User: The target is a DUF3303 domain-containing protein from Chloroflexota.

Target sequence: MERYLIESPHTTEDCDRAVKEIHAAGYLHWFEWGCEDGNHSAWAIVEAESLEHAKQIVPWMFRGKARFIKLTKYEIADKLHHEKDG

Starting nanobody, numbered sequentially: EVQLLESGGGEVQPGGSLRLSCAASGFTVSRSIMSWYRQAPGKQREWVSVINGVGDTGYAESVKGRFTISRDNAKNTLYLQMSSLRAEDTAVYYCAKLKQTDRPSLAPDDYYWGQGTLVTVKP

A model of the two together, with the target as the first chain:
Amino acid sequence: MERYLIESPHTTEDCDRAVKEIHAAGYLHWFEWGCEDGNHSAWAIVEAESLEHAKQIVPWMFRGKARFIKLTKYEIADKLHHEKDG
Amino acid sequence: EVQLLESGGGEVQPGGSLRLSCAASGFTVSRSIMSWYRQAPGKQREWVSVINGVGDTGYAESVKGRFTISRDNAKNTLYLQMSSLRAEDTAVYYCAKLKQTDRPSLAPDDYYWGQGTLVTVKP
């Protein structure tokens, strides 16, 4: 299993619709929203087997603009042992 | 209690078609994230297709254009229409319902599973 950051931007006009669509799709409680701060995106971190699998979490109408980023979690010892943060 | 009952598996020649069915009880299919998985002998279970609560569908690259997931809300039943079948499609096919948990995960432990139905594509 891999961890993916999902960033799903939407327009101001689409904020209410995006919330309703993700709720209807069944994933609303997995997403965090920036709309009240003026940043019209939704984010989730999800475990999935592959990128193709992770893409299914975003409703079709928003999927084309979404970003899917495979995450790595560093431990202090791993990162500071032989490398500089970069 | 969640129950998933697959049917429609069988033997088929290459290029043939089958329709798998999954009769569901204990929940509403049309409000659920429903998937098909398959497992060939000696291989890991792999995702095949998904349909979500709004009817969006998704497919593994290996089956795109050949398989179609659908549902019948009145019958509370999930379907997989398979066409242009190949030998590598031989597997046990499982119907799966994603559990409603706070953990954002598509791992196998986060699904309810059916018993499976065998699809054999003869050489």
């Amino acid at each position: 299993m891999e961890r993916y950051l999902i960033e799903s931007p939407h327009t101001t006009e689409d904020c209410d619709r995006a919330v309703k669509e993700i709720h209807a799709a069944g994933y609303l409680h997995w997403f965090e929203w920036g709309c009240e701060d003026g940043n019209h995106s939704a984010w989730a971190i999800v475990e999935a087997e592959s990128l193709e699998h992770a893409k299914q979490i975003v409703p079709w109408m928003f999927r084309g603009k979404a970003r899917f980023i495979k995450l790595t979690k560093y431990e202090i010892a791993d990162k500071l042992h032989h490398e500089k943060d970069g | 209690e969640v129950q998933l009952l697959e049917s429609g598996g069988g033997e088929v020649q290459p290029g043939g078609s089958l329709r798998l069915s999954c009769a569901a009880s204990g929940f509403t299919v049309s409000r659920s994230i429903m998937s098909w998985y398959r497992q060939a002998p000696g291989k890991q279970r792999e995702w095949v297709s998904v349909i979500n609560g709004v009817g969006d569908t998704g497919y593994a690259e290996s089956v795109k254009g050949r398989f179609t997931i659908s549902r019948d809300n009145a019958k509370n039943t999930l379907y997989l229409q398979m066409s242009s079948l190949r030998a590598e499609d031989t597997a046990v096919y499982y119907c799966a319902k994603l559990k409603q948990t706070d953990r954002p995960s598509l791992a196998p432990d986060d699904y309810y599973w059916g018993q499976g139905t065998l699809v054999t594509v003869k050489p």

Model: All structures and binding outcomes discussed here are computed, not measured.

User: What does Leu106Gly in the binder do in the first trial?

Model: It is predicted to impair binding, so the starting design remains the parent. In CDR3, Leu106 rests against target Trp30, His53 and Ile57 and pairs its backbone with Glu47. The variant has no reliable pose, but glycine probably leaves that largely hydrophobic patch unfilled.

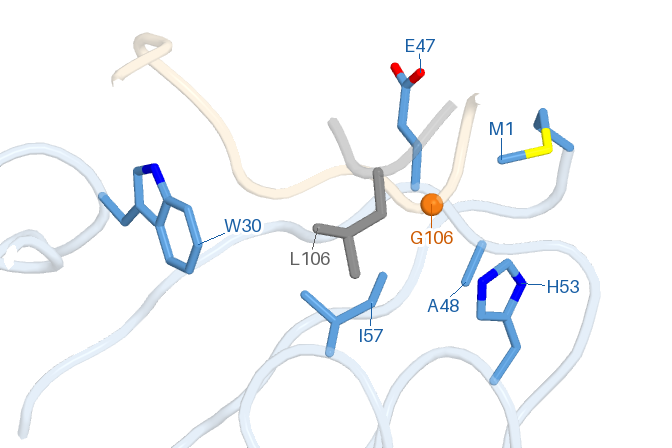
Leu106Gly near target Trp30, His53 and Ile57, with the old residue gray, the new one orange and the target blue. Throughout, dashed lines are the polar contacts of just the one model drawn; the text follows the consensus of the predictions, so the two can differ.

User: What about Asn52Ser + Leu106Ile?

Model: This pair is predicted to diminish binding sharply. The parent's Asn52, in CDR2, touches target Ala25. Serine is shorter, and isoleucine branches closer to the backbone than leucine, so either could spoil the fit. No dependable pose emerges to distinguish them.

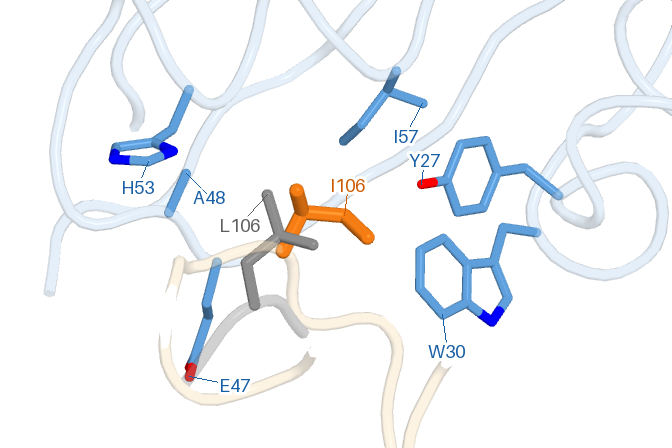
Leu106Ile beside target Trp30, His53 and Ile57.

User: And Asn52Phe + Pro104His + Pro108Arg?

Model: Together they are predicted to impair binding severely. In the parent's CDR3, Pro104 sits against target Trp30 and Val46 and shares a backbone hydrogen bond with Glu47, while Pro108 has no lasting contact. Removing both prolines may loosen the loop, though the variant's placement is uncertain and the bulky phenylalanine could also matter.

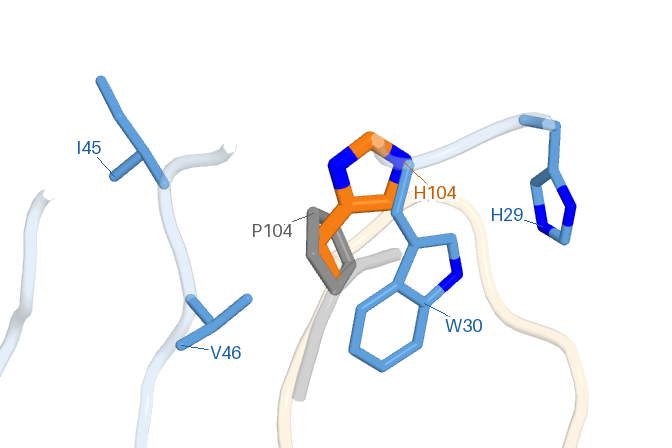
Pro104His with target Trp30, Ile45 and Val46.

User: How does Leu106Asn fare?

Model: It is predicted to diminish binding greatly. Its contacts cannot be modelled reliably, but asparagine is polar and close to leucine in size, which suggests that the patch around target Trp30 needs a hydrophobic partner.

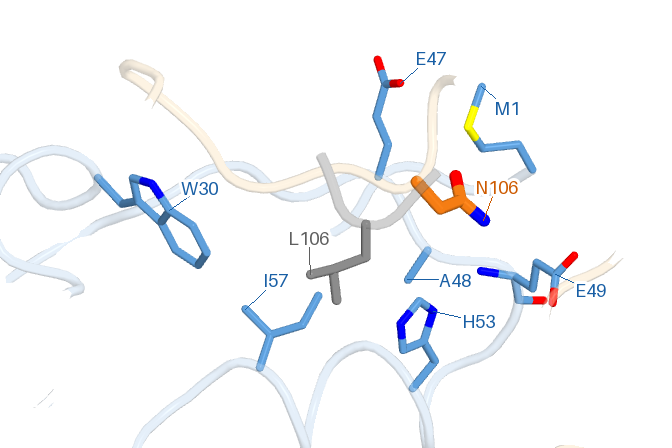
Leu106Asn among target Trp30, Ala48 and His53.

User: What happens with Gln100Leu + Pro104Asn?

Model: These substitutions are predicted to boost binding greatly, and the variant becomes the parent. Where the binder's Gln100 only grazes target Gly26 and His29, Leu100 lies against both, plus Tyr27 and Trp30, and its backbone bonds to His29. The binder's Asn104 keeps proline's contacts and adds hydrogen bonds to the target backbone at Trp30 and Ile45. Framework Trp47 also gains a hydrogen bond to target His53, while Leu106 leaves target Ile57. Neither substitution can be credited alone.

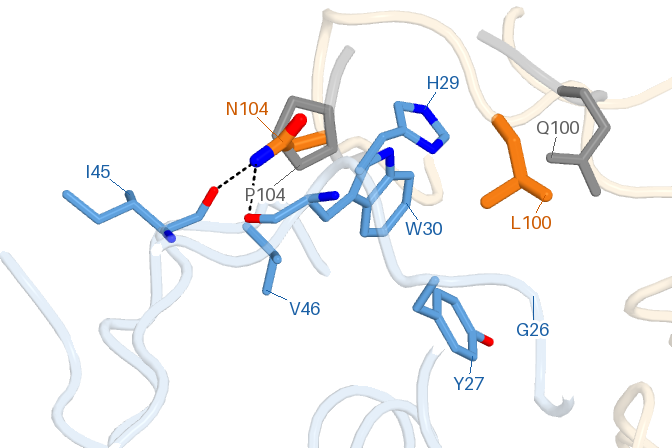
Gln100Leu + Pro104Asn with target Tyr27, His29, Trp30 and Ile45.

User: What does Ser105Trp + Leu106Lys do?

Model: It is predicted to impair binding heavily, leaving no trustworthy pose. Tryptophan removes the Ser105 hydroxyl that bonds to target Glu47, and lysine puts a charge where leucine meets target Trp30, Ala48 and His53. Both are plausible costs.

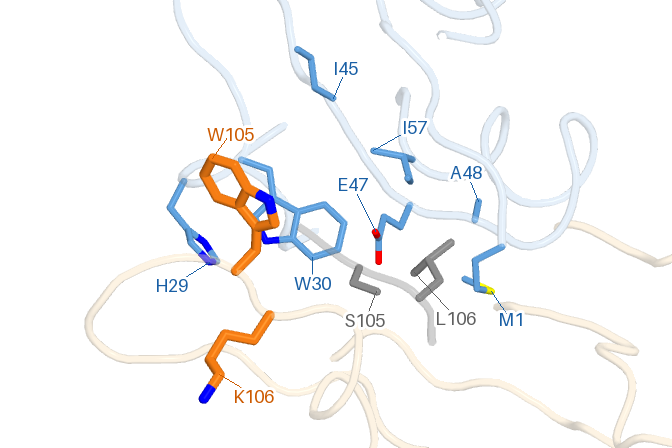
Ser105Trp + Leu106Lys overlaid on the parent's pose, near target Trp30 and Glu47.

User: How about Ile33Leu + Leu100Met?

Model: This trial is predicted to diminish binding substantially. In CDR1, Leu33 keeps isoleucine's contact with target Tyr27 but loses Gly26. The binder's Met100 retains only target Gly26, and framework hydrogen bonds to target Glu52 and His53 disappear. Both substitutions stay hydrophobic, so shape may be the issue.

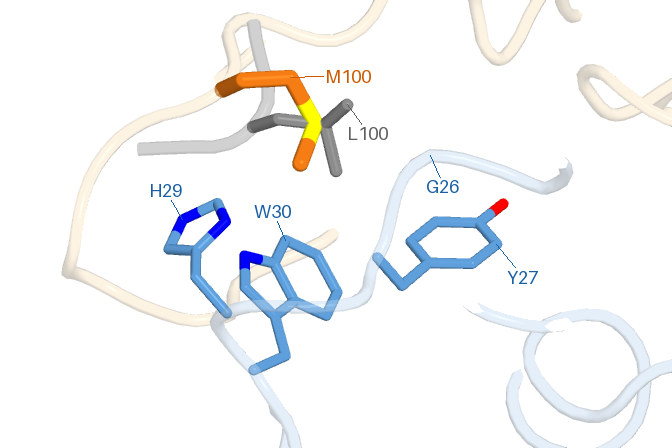
Leu100Met beside target Gly26, Tyr27, His29 and Trp30.

User: And Arg103Asn + Asn104Ser + Ser105His?

Model: The combination is predicted to impair binding severely. The parent's Arg103 only brushes target Glu47, but Asn104 and Ser105 hydrogen-bond along that target strand. Changing all three may disturb the pairing, although the variant cannot be placed with confidence.

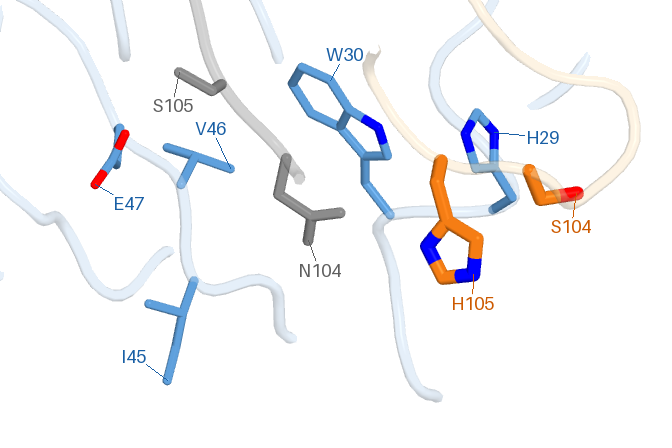
Asn104Ser + Ser105His laid onto the parent's pose, by target Ile45, Val46 and Glu47.

User: What comes of Asn104Tyr + Ser105Met + Leu106Phe?

Model: They are predicted to diminish binding sharply. The binder's Tyr104 hardly reaches the strand, Met105 leans on target Glu47, and Phe106 meets target Trp30 and Ile57. All three positions lose their hydrogen bonds, suggesting that the added bulk prevents close backbone pairing.

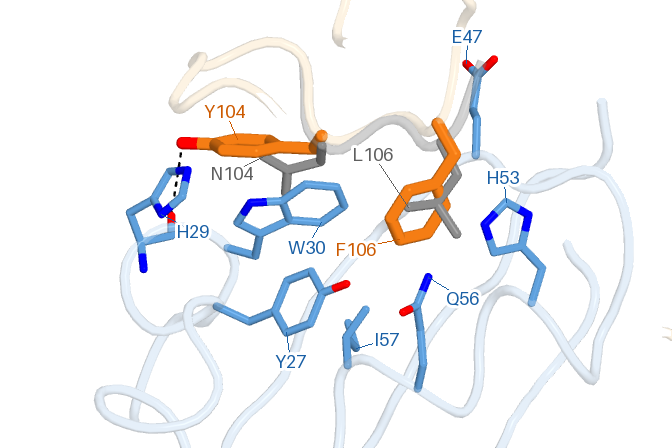
Asn104Tyr + Leu106Phe with target Trp30, Glu47 and Ile57.

User: What does Gly53Met do?

Model: It is predicted to improve binding and is carried into the parent. This CDR2 position keeps its backbone hydrogen bond with target Ala25, and the new side chain covers Ala25 and Gly26. That packing apparently outweighs the contacts lost between binder Val54 and target Ala25, and between binder Leu100 and target Gly26.

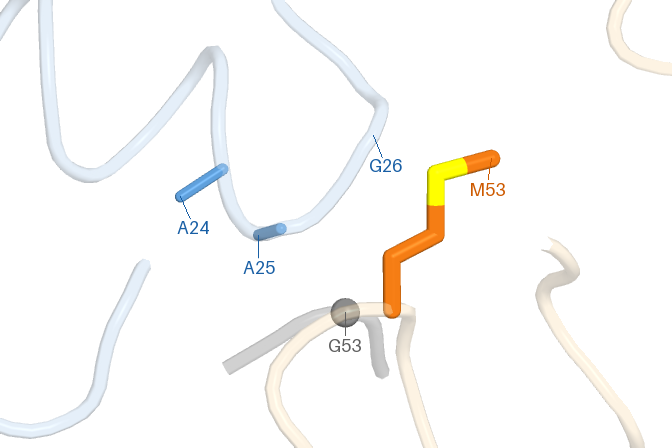
Gly53Met beside target Ala24, Ala25 and Gly26.

User: How does Asn52Glu + Leu98Ile + Tyr111Ile compare?

Model: It is predicted to impair binding greatly, with no reliable pose. In the parent, Asn52 contacts target Ala25, Leu98 contacts target Trp30, and Tyr111 skims target His53. A charge beside alanine or altered CDR3 packing could be responsible.

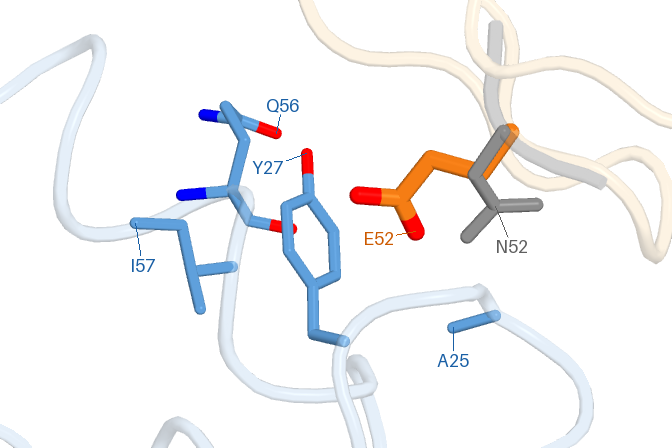
Asn52Glu superimposed on the parent's pose, near target Ala25, Tyr27 and Gln56.

User: And Val54Ile + Thr101Val?

Model: The pair is predicted to diminish binding. The binder's Ile54 reaches target Ala25 as well as Ala24, but the backbone bond from position 101 shifts from target Trp30 to His29, and Leu100 loses target Tyr27. Removing threonine's hydroxyl may reshape CDR3, though this trial does not isolate it.

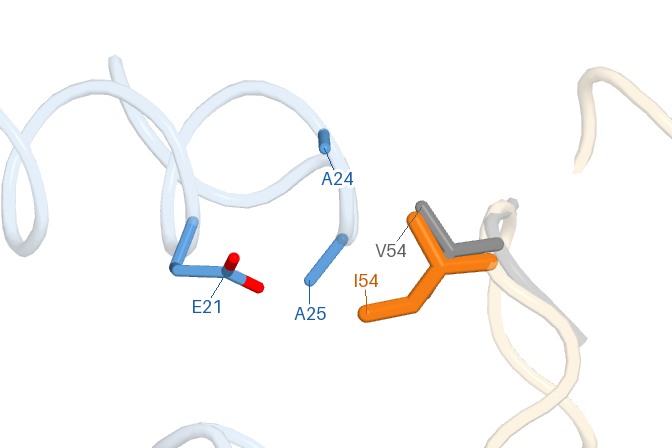
Val54Ile with target Glu21, Ala24 and Ala25.

User: What about Leu100Gly?

Model: Predicted binding is essentially unchanged, and the parent keeps leucine. Glycine gives up the packing against target Tyr27, His29 and Trp30 and the backbone bond to His29. The contacts do not explain this tolerance, but the leucine side chain appears dispensable in this parent.

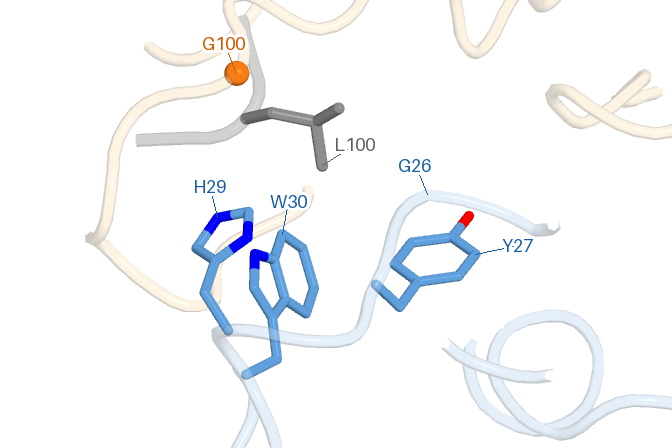
Leu100Gly near target Tyr27, His29 and Trp30.

User: What happens with Met53Ile + Tyr111Ala?

Model: They are predicted to impair binding strongly. The binder's Ile53 still touches target Ala25 but loses the backbone bond and the Gly26 contact, perhaps because branching crowds the backbone. In CDR3, Ala111 makes no stable contact and Leu98 comes off target Trp30, so either substitution may contribute.

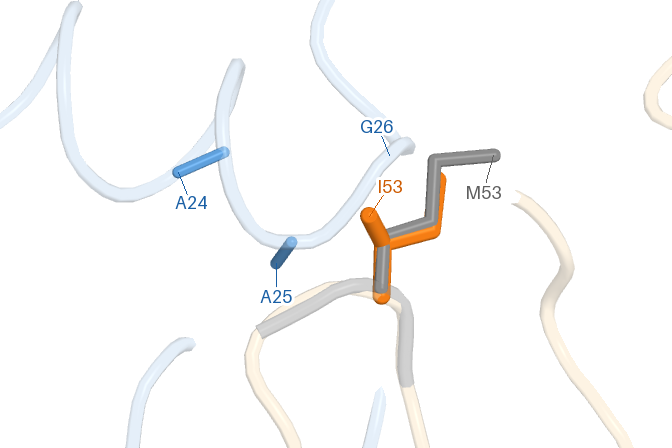
Met53Ile next to target Ala24, Ala25 and Gly26.

User: How does Met53Trp + Val54Trp + Thr57Gln fare?

Model: This set is predicted to diminish binding greatly. The binder's Trp54 trades target Ala24 for Glu21, Tyr27, Val58 and Pro59, while Gln57 remains peripheral. However, Trp53 lacks the backbone bond to target Ala25, and binder Ile33, Trp47 and Asn52 all lose some packing. The large rings seem to gain contacts by displacing existing ones.

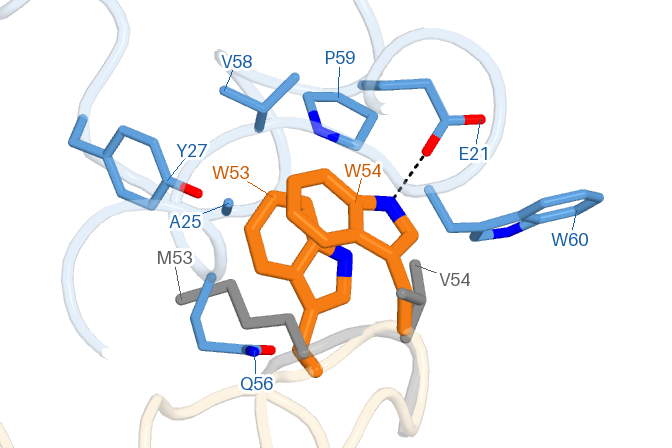
Met53Trp + Val54Trp near target Glu21, Ala25 and Tyr27, with the parent laid onto the new pose.

User: And Asn104Ser + Tyr111Arg?

Model: Together they are predicted to impair binding severely. The binder's Ser104 stays paired with target Glu47 but lacks asparagine's bonds to Trp30 and Ile45, while Arg111 finds no steady partner. Framework Lys64 gains a salt bridge to target Glu52, which apparently does not compensate.

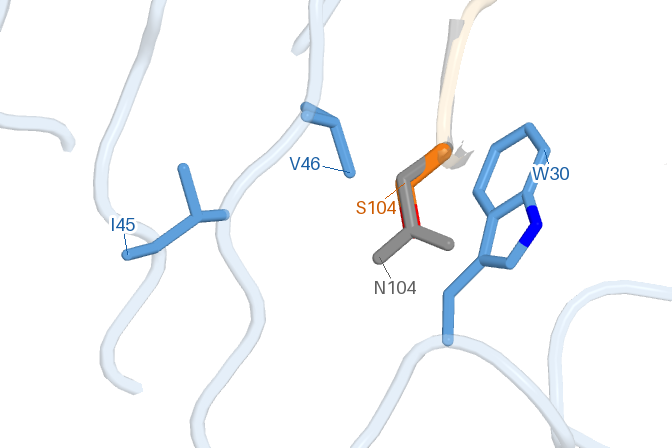
Asn104Ser beside target Trp30, Ile45 and Val46.

User: What does Val54Tyr + Thr57Ser do?

Model: It is predicted to diminish binding sharply. The parent's Val54 rests on target Ala24, whereas Thr57 scarcely meets target Gln56. Tyrosine may be too large here, though without a dependable pose that remains conjecture.

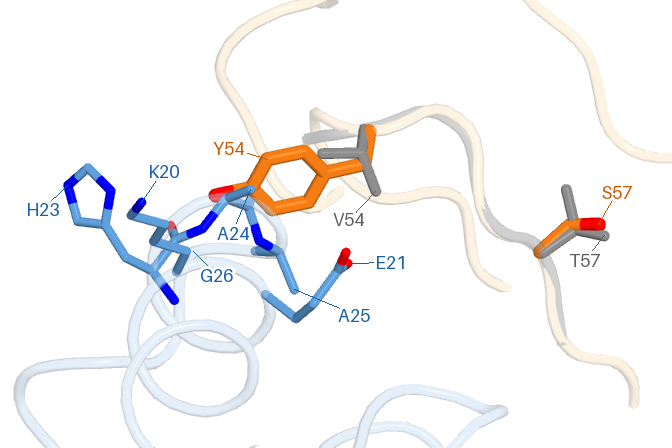
Val54Tyr + Thr57Ser overlaid on the parent's pose, near target Glu21, Ala24 and Ala25.

User: How about Thr101Ser + Asn104Pro + Asp110Asn?

Model: These are predicted to boost binding, giving a new parent. The backbone of Ser101 bonds to target His29 as well as Trp30. Pro104 gives up asparagine's side-chain bonds but fits against target Trp30, Ile45 and Val46 and stays paired with Glu47. The binder's Asn110 now grazes target Trp30, and Arg103 gains a backbone bond to it, while Leu100 loses target Tyr27 and His29. Proline may stiffen the loop usefully, but the gain belongs to the whole set.

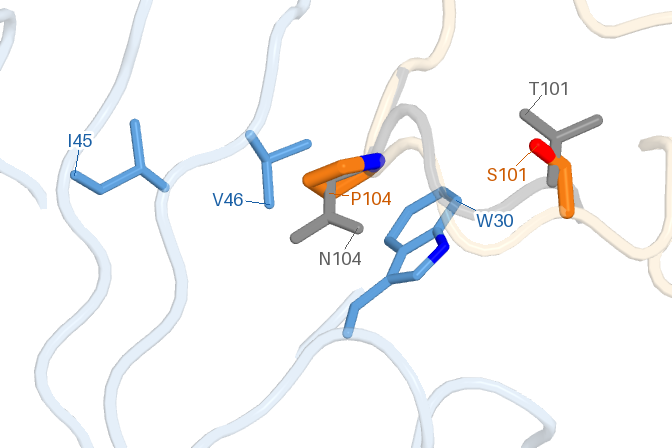
Thr101Ser + Asn104Pro with target Trp30, Ile45 and Val46.

User: And Pro104Ser + Tyr111Arg?

Model: This pair is predicted to impair binding greatly, and no credible pose results. Serine may relax the loop at the target strand, while arginine replaces an aromatic ring near target His53 with a charge. Their effects cannot be separated.

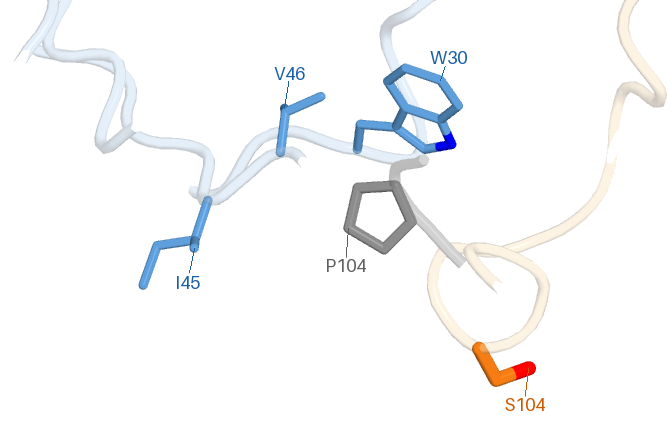
Pro104Ser laid onto the parent's pose, by target Trp30, Ile45 and Val46.

User: Which design ranks best overall?

Model: The one carrying Gly53Met + Gln100Leu + Thr101Ser + Asp110Asn, with proline back at 104. These substitutions are predicted to improve binding greatly over the start.

Final sequence: EVQLLESGGGEVQPGGSLRLSCAASGFTVSRSIMSWYRQAPGKQREWVSVINMVGDTGYAESVKGRFTISRDNAKNTLYLQMSSLRAEDTAVYYCAKLKLSDRPSLAPDNYYWGQGTLVTVKP

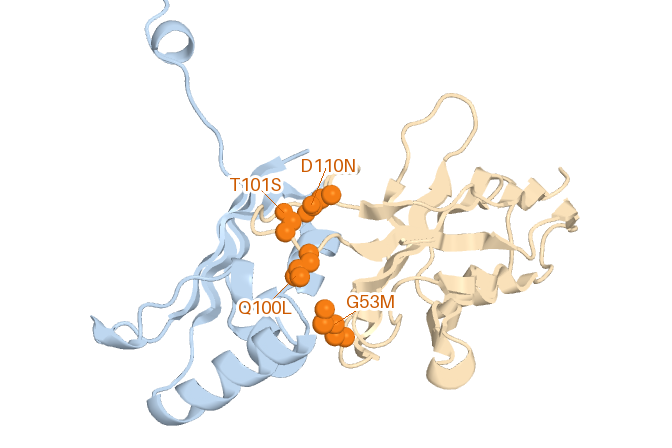
The final complex, with the target pale blue, the binder pale orange and side chains that differ from the start as orange spheres.

User: What does this target want from a binder?

Model: The predictions favor a CDR3 that surrounds target Trp30 and pairs with the strand at Glu47. On the binder, that means proline or asparagine at 104, a small hydrogen-bonding serine at 105 and, most clearly, hydrophobic leucine at 106. Binder Leu98 and the backbone at 101 and 103 also hold target Trp30, and Arg103 forms a salt bridge with target Glu47. Position 100 can tolerate glycine.

Along target Ala24 to Tyr27, they favor binder Ile33, Asn52, flexible Met53 with its backbone bond intact, and compact Val54. Framework Trp47 supplies an aromatic surface for the target helix at Glu52, His53 and Gln56.

They disfavor glycine or a polar side chain at binder position 106. With less certainty, because these substitutions appear only in combinations, they also disfavor large aromatics at 52 to 54 or 104 to 106, serine at 104, and replacing Tyr111.